The target is a subtilisin inhibitor domain-containing protein from the fungus Phascolomyces articulosus. The site lies mostly on its β-strands, where hydrophobic and small polar side chains sit among acidic ones. The binder is a helical minibinder of 94 residues that meets this surface with its second and third helices. All structures and binding effects described here are computed, and none is measured.

Target sequence: MKYYLALSLFMAAGIVNASSSNVTIPAQTNIEISVVENLIIYEWQLICYQHSESGGTHPEGKEACSEISQLQVSLGDAIEKAEPSGICPTIVRPANLTIDGIVGGKETLFTEEYTNSCYLKNTMSGAELPSLVPFNEDGTYNTGKSE

Starting binder: NEELIEALEQLIEDLEKLLDFVEENGDDEENERLIKVLRRLIRIARRALRIAKRSEDGDGDDDHKKRYKKLIKRIQRFLKRFIRRFIERRRRRQ

Modelled complex:
Amino acid sequence: MKYYLALSLFMAAGIVNASSSNVTIPAQTNIEISVVENLIIYEWQLICYQHSESGGTHPEGKEACSEISQLQVSLGDAIEKAEPSGICPTIVRPANLTIDGIVGGKETLFTEEYTNSCYLKNTMSGAELPSLVPFNEDGTYNTGKSE
Amino acid sequence: NEELIEALEQLIEDLEKLLDFVEENGDDEENERLIKVLRRLIRIARRALRIAKRSEDGDGDDDHKKRYKKLIKRIQRFLKRFIRRFIERRRRRQ
């Protein structure tokens, strides 16, 4: 009952009238993904809706949301257990990943440090989350500011 | 869980003291980037503290405790590396 009331109030405050078939379930994903490397902060907001819709600033949001929806364990467990999917240089340029927010309705705070961005990228790929931290083809972070 | 909360509170205090020190010791581009990173680490640590306090009242998930202990150690290791390099840079260049 309280759950239903909170959902109804949220929809009524934001929308003139959504169709009755589009009532949003509270098991959403809404996270901030960030990487700190060389004292530079790269940030993305990822919001996942039930119908393959994505929101936020993430440039590959639909792909990232699809990958999250296919996880069989928590997001943090998937990343922690992953093996990197390839060979990386051993150069030390630490990339610090943080994921903060709600995944599938559950509060999530995950952080990890990688030797360099190649290890970060390959670990995400090994976790079957290759789109979660978005990279350009040249290996730089994709900030989504393409015109 | 009380040990984790105390460690997070101490970590936040240490981060805030370092932030104050960096803000008082110049305005070059590297210090501005560091200030942003420190403010972010404080926000993350405060977020972890809030979650830890809520878990104490329930039958919390022990996996959260292990992750936040790793977070504390990671931030402490960052602080140790940074403080050492910051002090060394000042001694060489005044």

Each mutant is compared with the parent sequence, the best design so far, and its replacements are carried forward only where stated.

The first mutant is Lys36→Glu/Arg74→Lys. Lys36, in helix 2, grazes target Ile41. Arg74, in helix 3, lies along target Thr111, Glu112 and Glu113, hydrogen-bonding to the Thr111 backbone and forming a salt bridge with Glu112. What verdict would you give this pair? Unfavourable; predicted binding goes down. Lys74 keeps both polar links but packs only against Glu112, while Glu36 still grazes Ile41. Reduced packing or added negative charge near an acidic surface could be responsible.

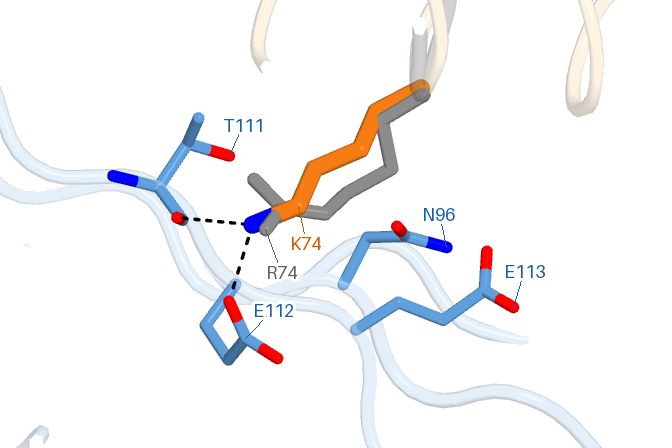
Arg74→Lys, with the old side chain gray, the new one orange, and target Asn96, Thr111, Glu112 and Glu113 blue. Only one of the repeated predictions is pictured each time, with dashes for its possible hydrogen bonds; a bond that most other predictions lack is treated as absent in the text.

Binder Ile44, in helix 2, rests on target Thr98 and Leu109. What does Ile44→Met do to affinity? It is predicted to reduce it sharply. No reliable bound arrangement emerges, so new contacts are unknown. Methionine is also hydrophobic, but its longer, more flexible chain may fit poorly where compact isoleucine sits.

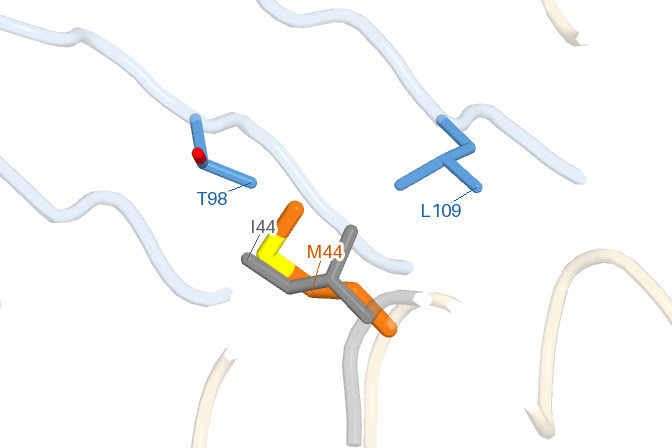
Ile44→Met beside target Thr98 and Leu109.

In Val37→Met/Lys70→Arg, the original helix 2 valine nestles among target Val36, Leu39 and Ile41, and the helix 3 lysine just reaches target Glu80. Which should bind more tightly, mutant or parent sequence? The parent sequence, by prediction. Arg70 forms a salt bridge with Glu80, but Met37 loses Leu39. A poorer fit in the hydrophobic patch may outweigh the new charge pair.

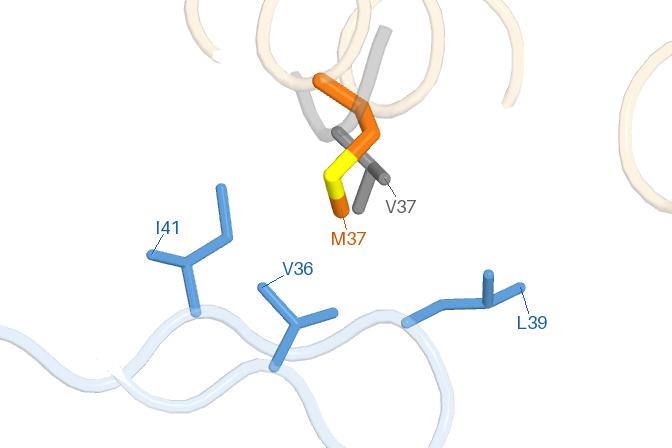
Val37→Met among target Val36, Leu39 and Ile41.

Leu34→Ile/Arg47→Phe alters helix 2, where Leu34 brushes target Leu39, and Arg47 lies against target Leu109 while forming salt bridges with Asp100 and Glu107. Is this mutant a tighter or a looser binder? Far looser in the prediction, with no dependable placement on the target. Phenylalanine cannot pair with the acids, a plausible cause, although the two replacements are not separated here.

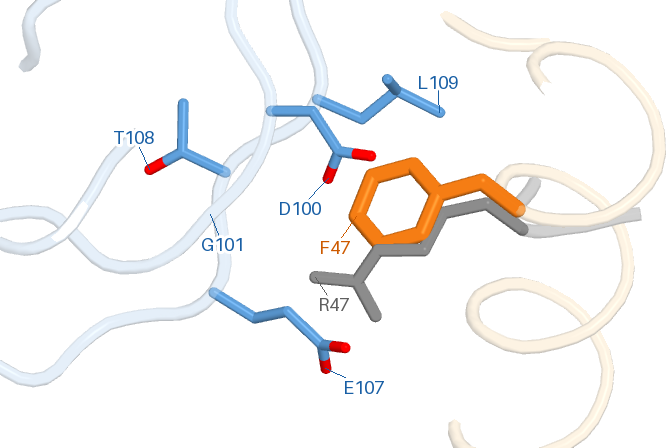
Arg47→Phe overlaid on the parent pose, near target Asp100, Glu107 and Leu109.

Binder Arg33, in helix 2, leans on target Leu39 and Ile40. How would you judge Arg33→Glu? Strongly unfavourable; computed binding falls steeply, and the complex becomes uncertain. The arginine has no salt bridge to lose, so its contacts offer little explanation. Reversing a charge may bring repulsion from the generally acidic target.

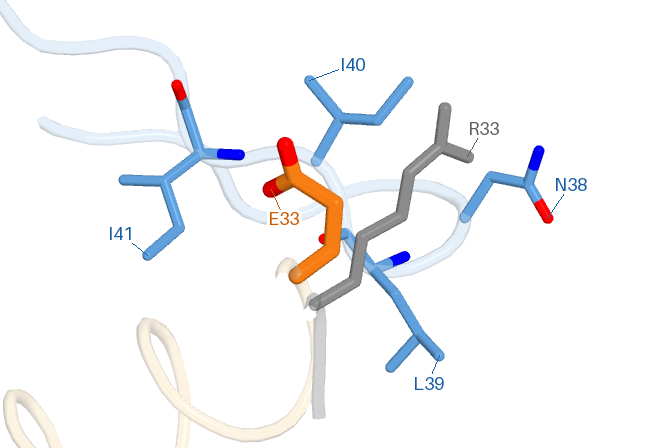
Arg33→Glu overlaid on the parent pose, near target Asn38, Leu39, Ile40 and Ile41.

Lys36→Val/Ile44→Tyr replaces the lysine that skims target Ile41 and the isoleucine seated on target Thr98 and Leu109. What happens to affinity? It is expected to drop greatly, and no convincing complex is found. Tyrosine may be too bulky for position 44, which would agree with the methionine result, though the binder's new valine may contribute.

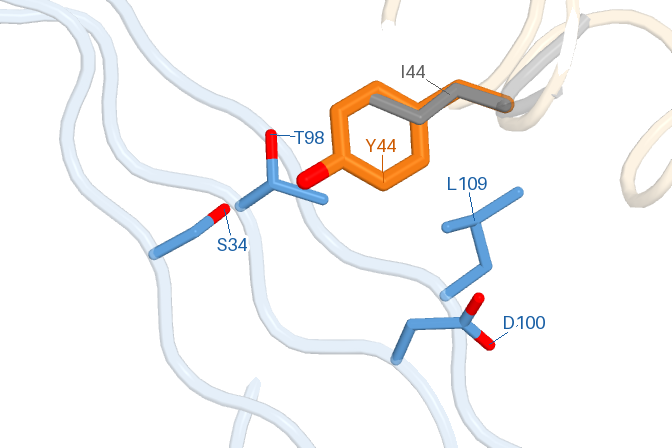
Ile44→Tyr overlaid on the parent pose, near target Ser34, Thr98, Asp100 and Leu109.

Arg67→Lys/Ile87→Lys alters helix 3. Arg67 touches target Gly76 and pairs with Asp77 and Glu80, whereas Ile87 has no lasting target contact. Which binds more tightly, this mutant or the parent sequence? Neither; their predictions look about equivalent, and the parent sequence stays. Neither lysine engages the target steadily, but binder Arg77 gains a salt bridge with target Glu113, and binder Asp63 no longer sits near the like charge of target Asp77. These changes may offset the lost bridges.

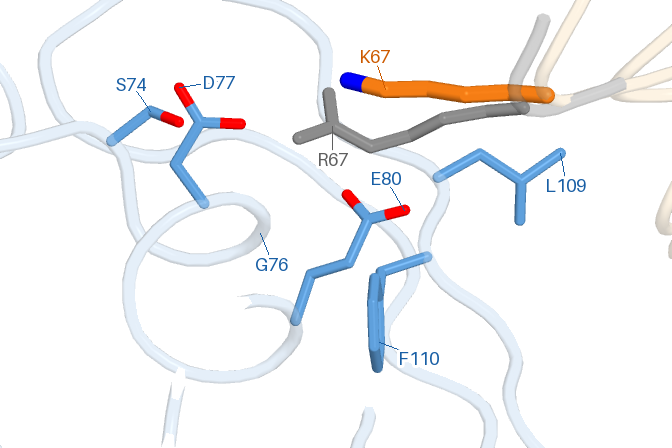
Arg67→Lys near target Gly76, Asp77 and Glu80.

Binder Ile51, in helix 2, contacts target Glu107 and Leu109. Does Ile51→Lys make a tighter or a looser binder? Looser, as modelled. Lys51 pairs with target Asp100 and still touches Glu107, but leaves Leu109. Binder Arg47 trades target Glu107 for Glu32, and binder Arg74 loses its backbone hydrogen bond. The new salt bridges apparently fail to repay the lost packing and polar links.

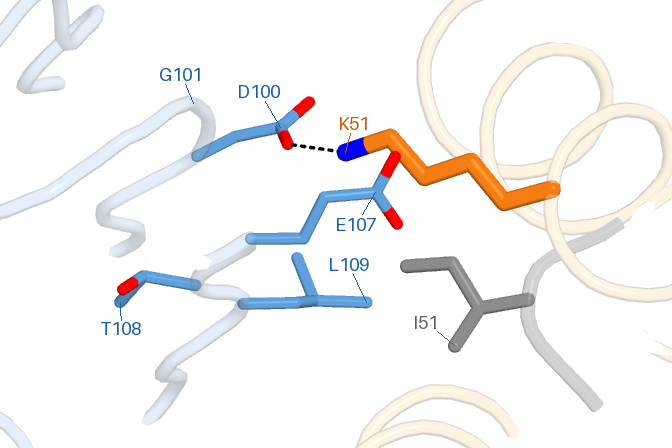
Ile51→Lys near target Asp100, Glu107 and Leu109.

Arg47→Met changes only the arginine that bridges target Asp100 and Glu107 beside Leu109. What is your verdict? Very unfavourable; predicted binding drops steeply, leaving no trustworthy pose. Methionine offers a long, nonpolar chain without the charge. Together with the phenylalanine mutant, this suggests that position 47 needs a positive group facing these acids.

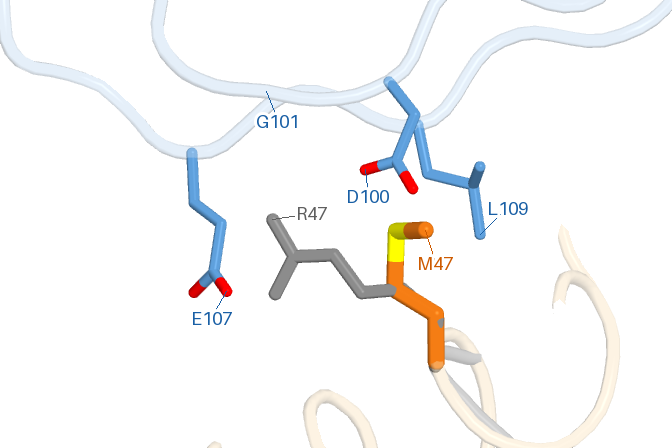
Arg47→Met overlaid on the parent pose, near target Asp100, Glu107 and Leu109.

In Arg40→Glu/Lys70→Tyr, the original helix 2 arginine pairs with target Glu32, hydrogen-bonds to Ser34 and rests against Ile41, while the lysine lightly touches target Glu80. What does this pair do to affinity? It reduces computed affinity greatly, and the binder's position is unresolved. Glu40 would face the negative charge of target Glu32, making repulsion a likely cause, though Tyr70 may share the blame.

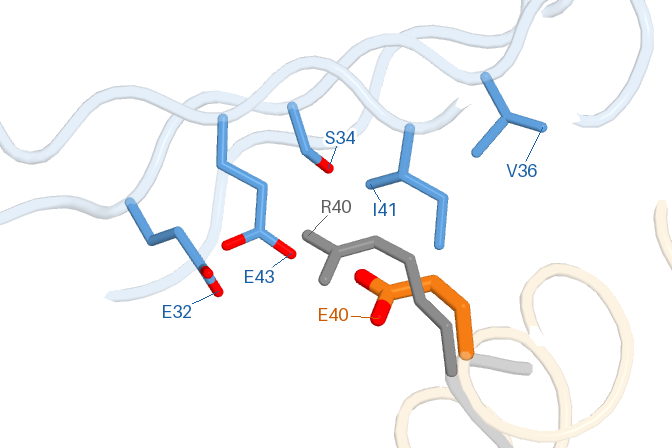
Arg40→Glu overlaid on the parent pose, near target Glu32, Ser34, Ile41 and Glu43.

Binder Ala48, in helix 2, makes only glancing contact with target Leu109. Between Ala48→Asn and the parent sequence, which holds the target more tightly? The parent sequence, by a wide predicted margin. The mutant has no well-defined bound position. A larger, polar side chain may crowd the target leucine or disturb the packing of the binder's own helices.

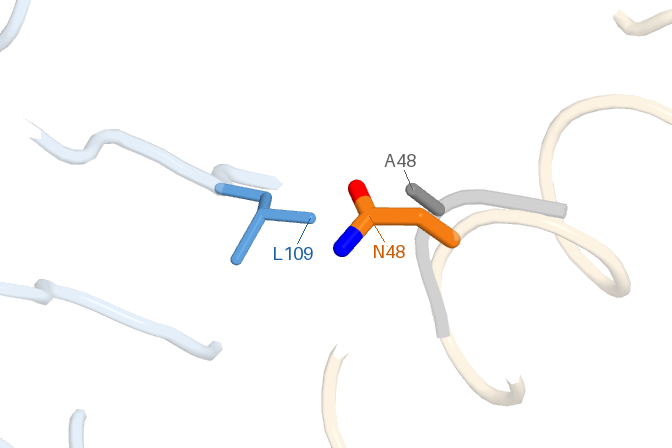
Ala48→Asn overlaid on the parent pose, beside target Leu109.

Arg40→Phe puts an aromatic ring in place of the arginine that engages target Glu32, Ser34 and Ile41. Is the mutant tighter or looser? It is predicted to be tighter, and becomes the parent sequence. Phe40 spreads across target Ser34, Val36, Ile41 and Thr98. Binder Arg43 also gains a salt bridge with target Asp100, and binder Arg74 a further hydrogen bond to target Thr111. Covering this partly hydrophobic strand surface seems worth more than the old polar contacts.

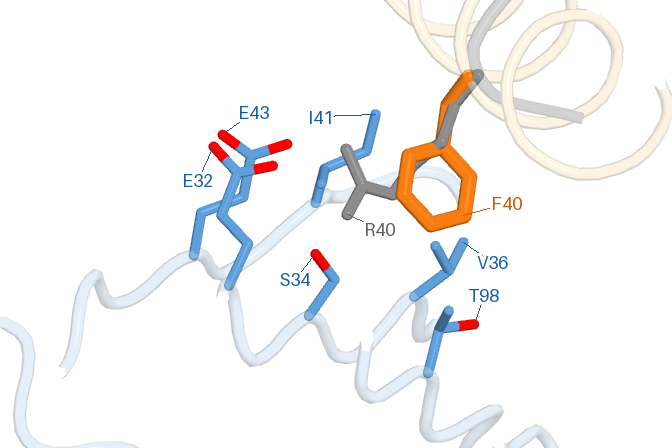
Arg40→Phe among target Glu32, Ser34, Val36, Ile41 and Thr98.

Val37→Leu/Arg81→Ser replaces the valine set among target Val36, Leu39 and Ile41, and a helix 3 arginine that now only brushes target Glu113. What verdict does it deserve? Unfavourable; modelled binding goes down. Leu37 loses Ile41, Ser81 makes no stable contact, and binder Arg43 loses a salt bridge with target Glu32. Leucine may fit the patch less well, though removing a positive charge could also matter.

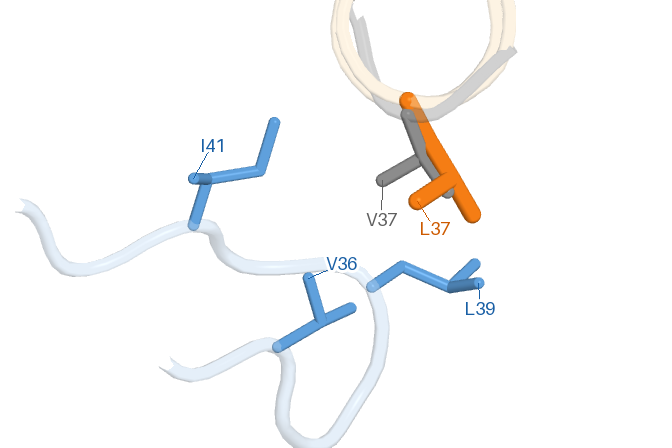
Val37→Leu beside target Val36, Leu39 and Ile41.

Binder Arg33 now scarcely reaches target Leu39, while Arg74 hydrogen-bonds to target Thr111 and lies along Glu112 and Glu113. What does Arg33→Leu/Arg74→Lys do to affinity? It raises predicted affinity, and both replacements join Phe40 in the parent sequence. The binder shifts on the target. Leu33 has no steady contact, while Lys74 touches Thr111 and bridges target Glu80 and Glu112. Binder Lys70 also pairs with Glu80, and binder Val37 exchanges target Leu39 for Ile40. The new charge pairs may explain the gain, but neither replacement can be credited alone, especially as Lys74 also appears in the unfavourable mutant with Glu36.

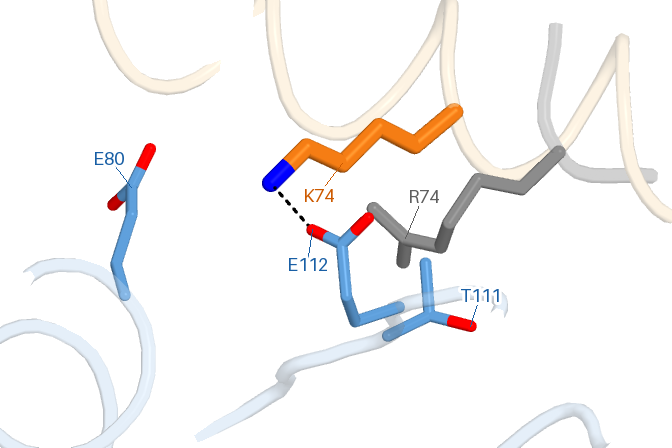
Arg74→Lys near target Glu80, Thr111 and Glu112, with the old binder overlaid on the new pose.

Binder Phe82, in helix 3, now sits against target Val36 and Leu39. Which binds more tightly, Phe82→Tyr or the parent sequence? The parent sequence is expected to. Tyr82 retains only Leu39, and the binder shifts, gaining other contacts with that leucine but breaking the bridge from its Lys70 to target Glu80. The added hydroxyl probably suits this nonpolar patch poorly.

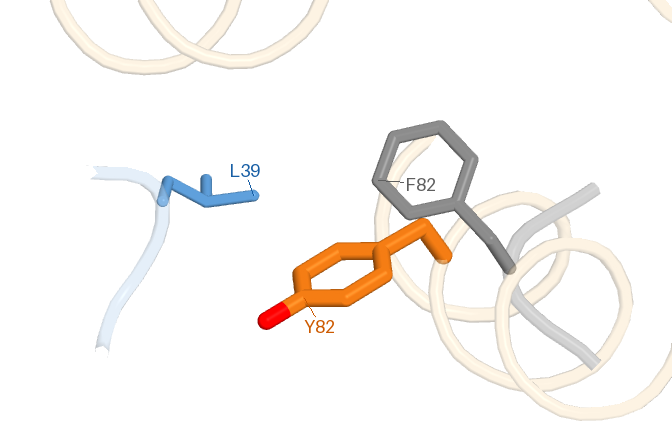
Phe82→Tyr beside target Leu39, with the old binder overlaid on the new pose.

Binder Lys36 now rests on target Ile41 and pairs with Glu43, while Arg89, in helix 3, touches target Leu39. Is Lys36→Arg/Arg89→Met a tighter or a looser binder? Much looser, by computation. Met89 keeps the Leu39 contact, but Arg36 loses the salt bridge and hardly meets Ile41. This suggests that shape matters alongside charge at position 36, although the replacements are not tested apart.

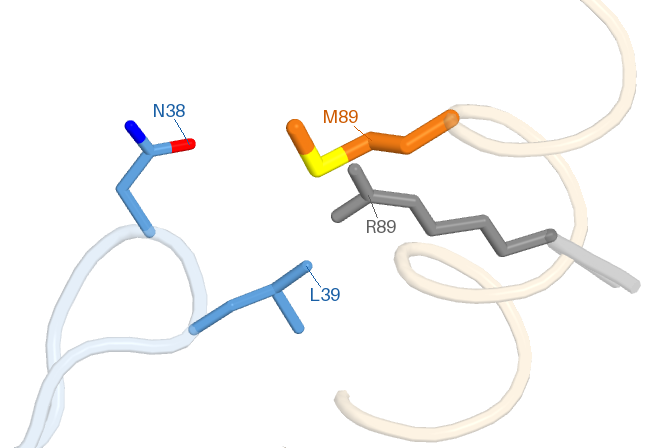
Arg89→Met near target Asn38 and Leu39, with the old binder overlaid on the new pose.

Binder Val37 now lies among target Val36, Ile40 and Ile41. What verdict would you give Val37→Leu alone? Strongly unfavourable; predicted binding falls a long way. Leu37 touches target Leu39 instead of Ile40, and binder Phe82 loses target Val36. The longer side chain may displace the neighbouring ring, and a size limit would fit the earlier methionine and leucine mutants too.

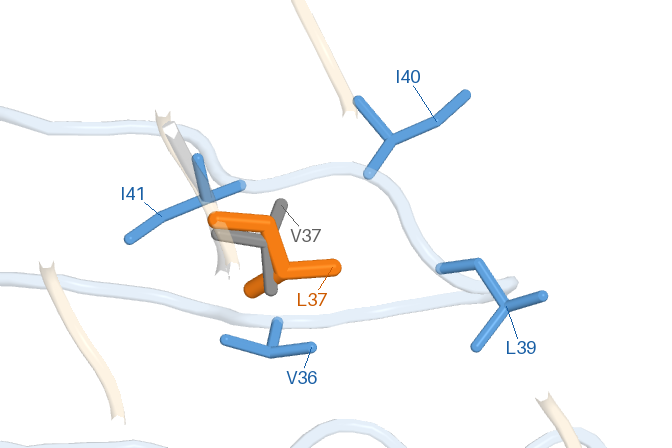
Val37→Leu among target Val36, Leu39, Ile40 and Ile41.

The best design overall is Arg33→Leu/Arg40→Phe/Arg74→Lys. It is predicted to bind far better than the starting binder, and its interface is modelled with confidence.

Final binder: NEELIEALEQLIEDLEKLLDFVEENGDDEENELLIKVLRFLIRIARRALRIAKRSEDGDGDDDHKKRYKKLIKKIQRFLKRFIRRFIERRRRRQ

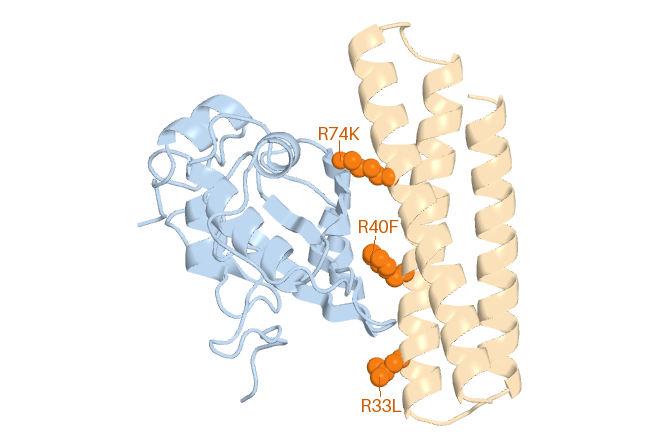
The whole final complex, with the target pale blue, the binder pale orange, and side chains that differ from the start as orange spheres.

The predictions favour a closely fitted hydrophobic centre. On helix 2, this means a small valine at 37, phenylalanine at 40 over target Ser34, Val36, Ile41 and Thr98, isoleucine at 44 and alanine at 48. On helix 3, Phe78 and Phe82 meet target Val36, while Leu71 and Ile75 cover target Leu109, although of these only position 82 is tested.

Around that centre, they favour positive side chains matched to the target's acids: binder Lys36 with Glu43, Arg43 with Glu32 and Asp100, Arg47 with Asp100, Lys70 with Glu80, Lys74 with Glu80 and Glu112, and Arg81 with Glu113. They argue against longer or bulkier residues at 37, 44 and 48, a neutral residue at 47, lysine at 51 and a hydroxyl on the ring at 82. Glutamate is also disfavoured at 33 and, judging from paired replacements, probably at 36 and 40.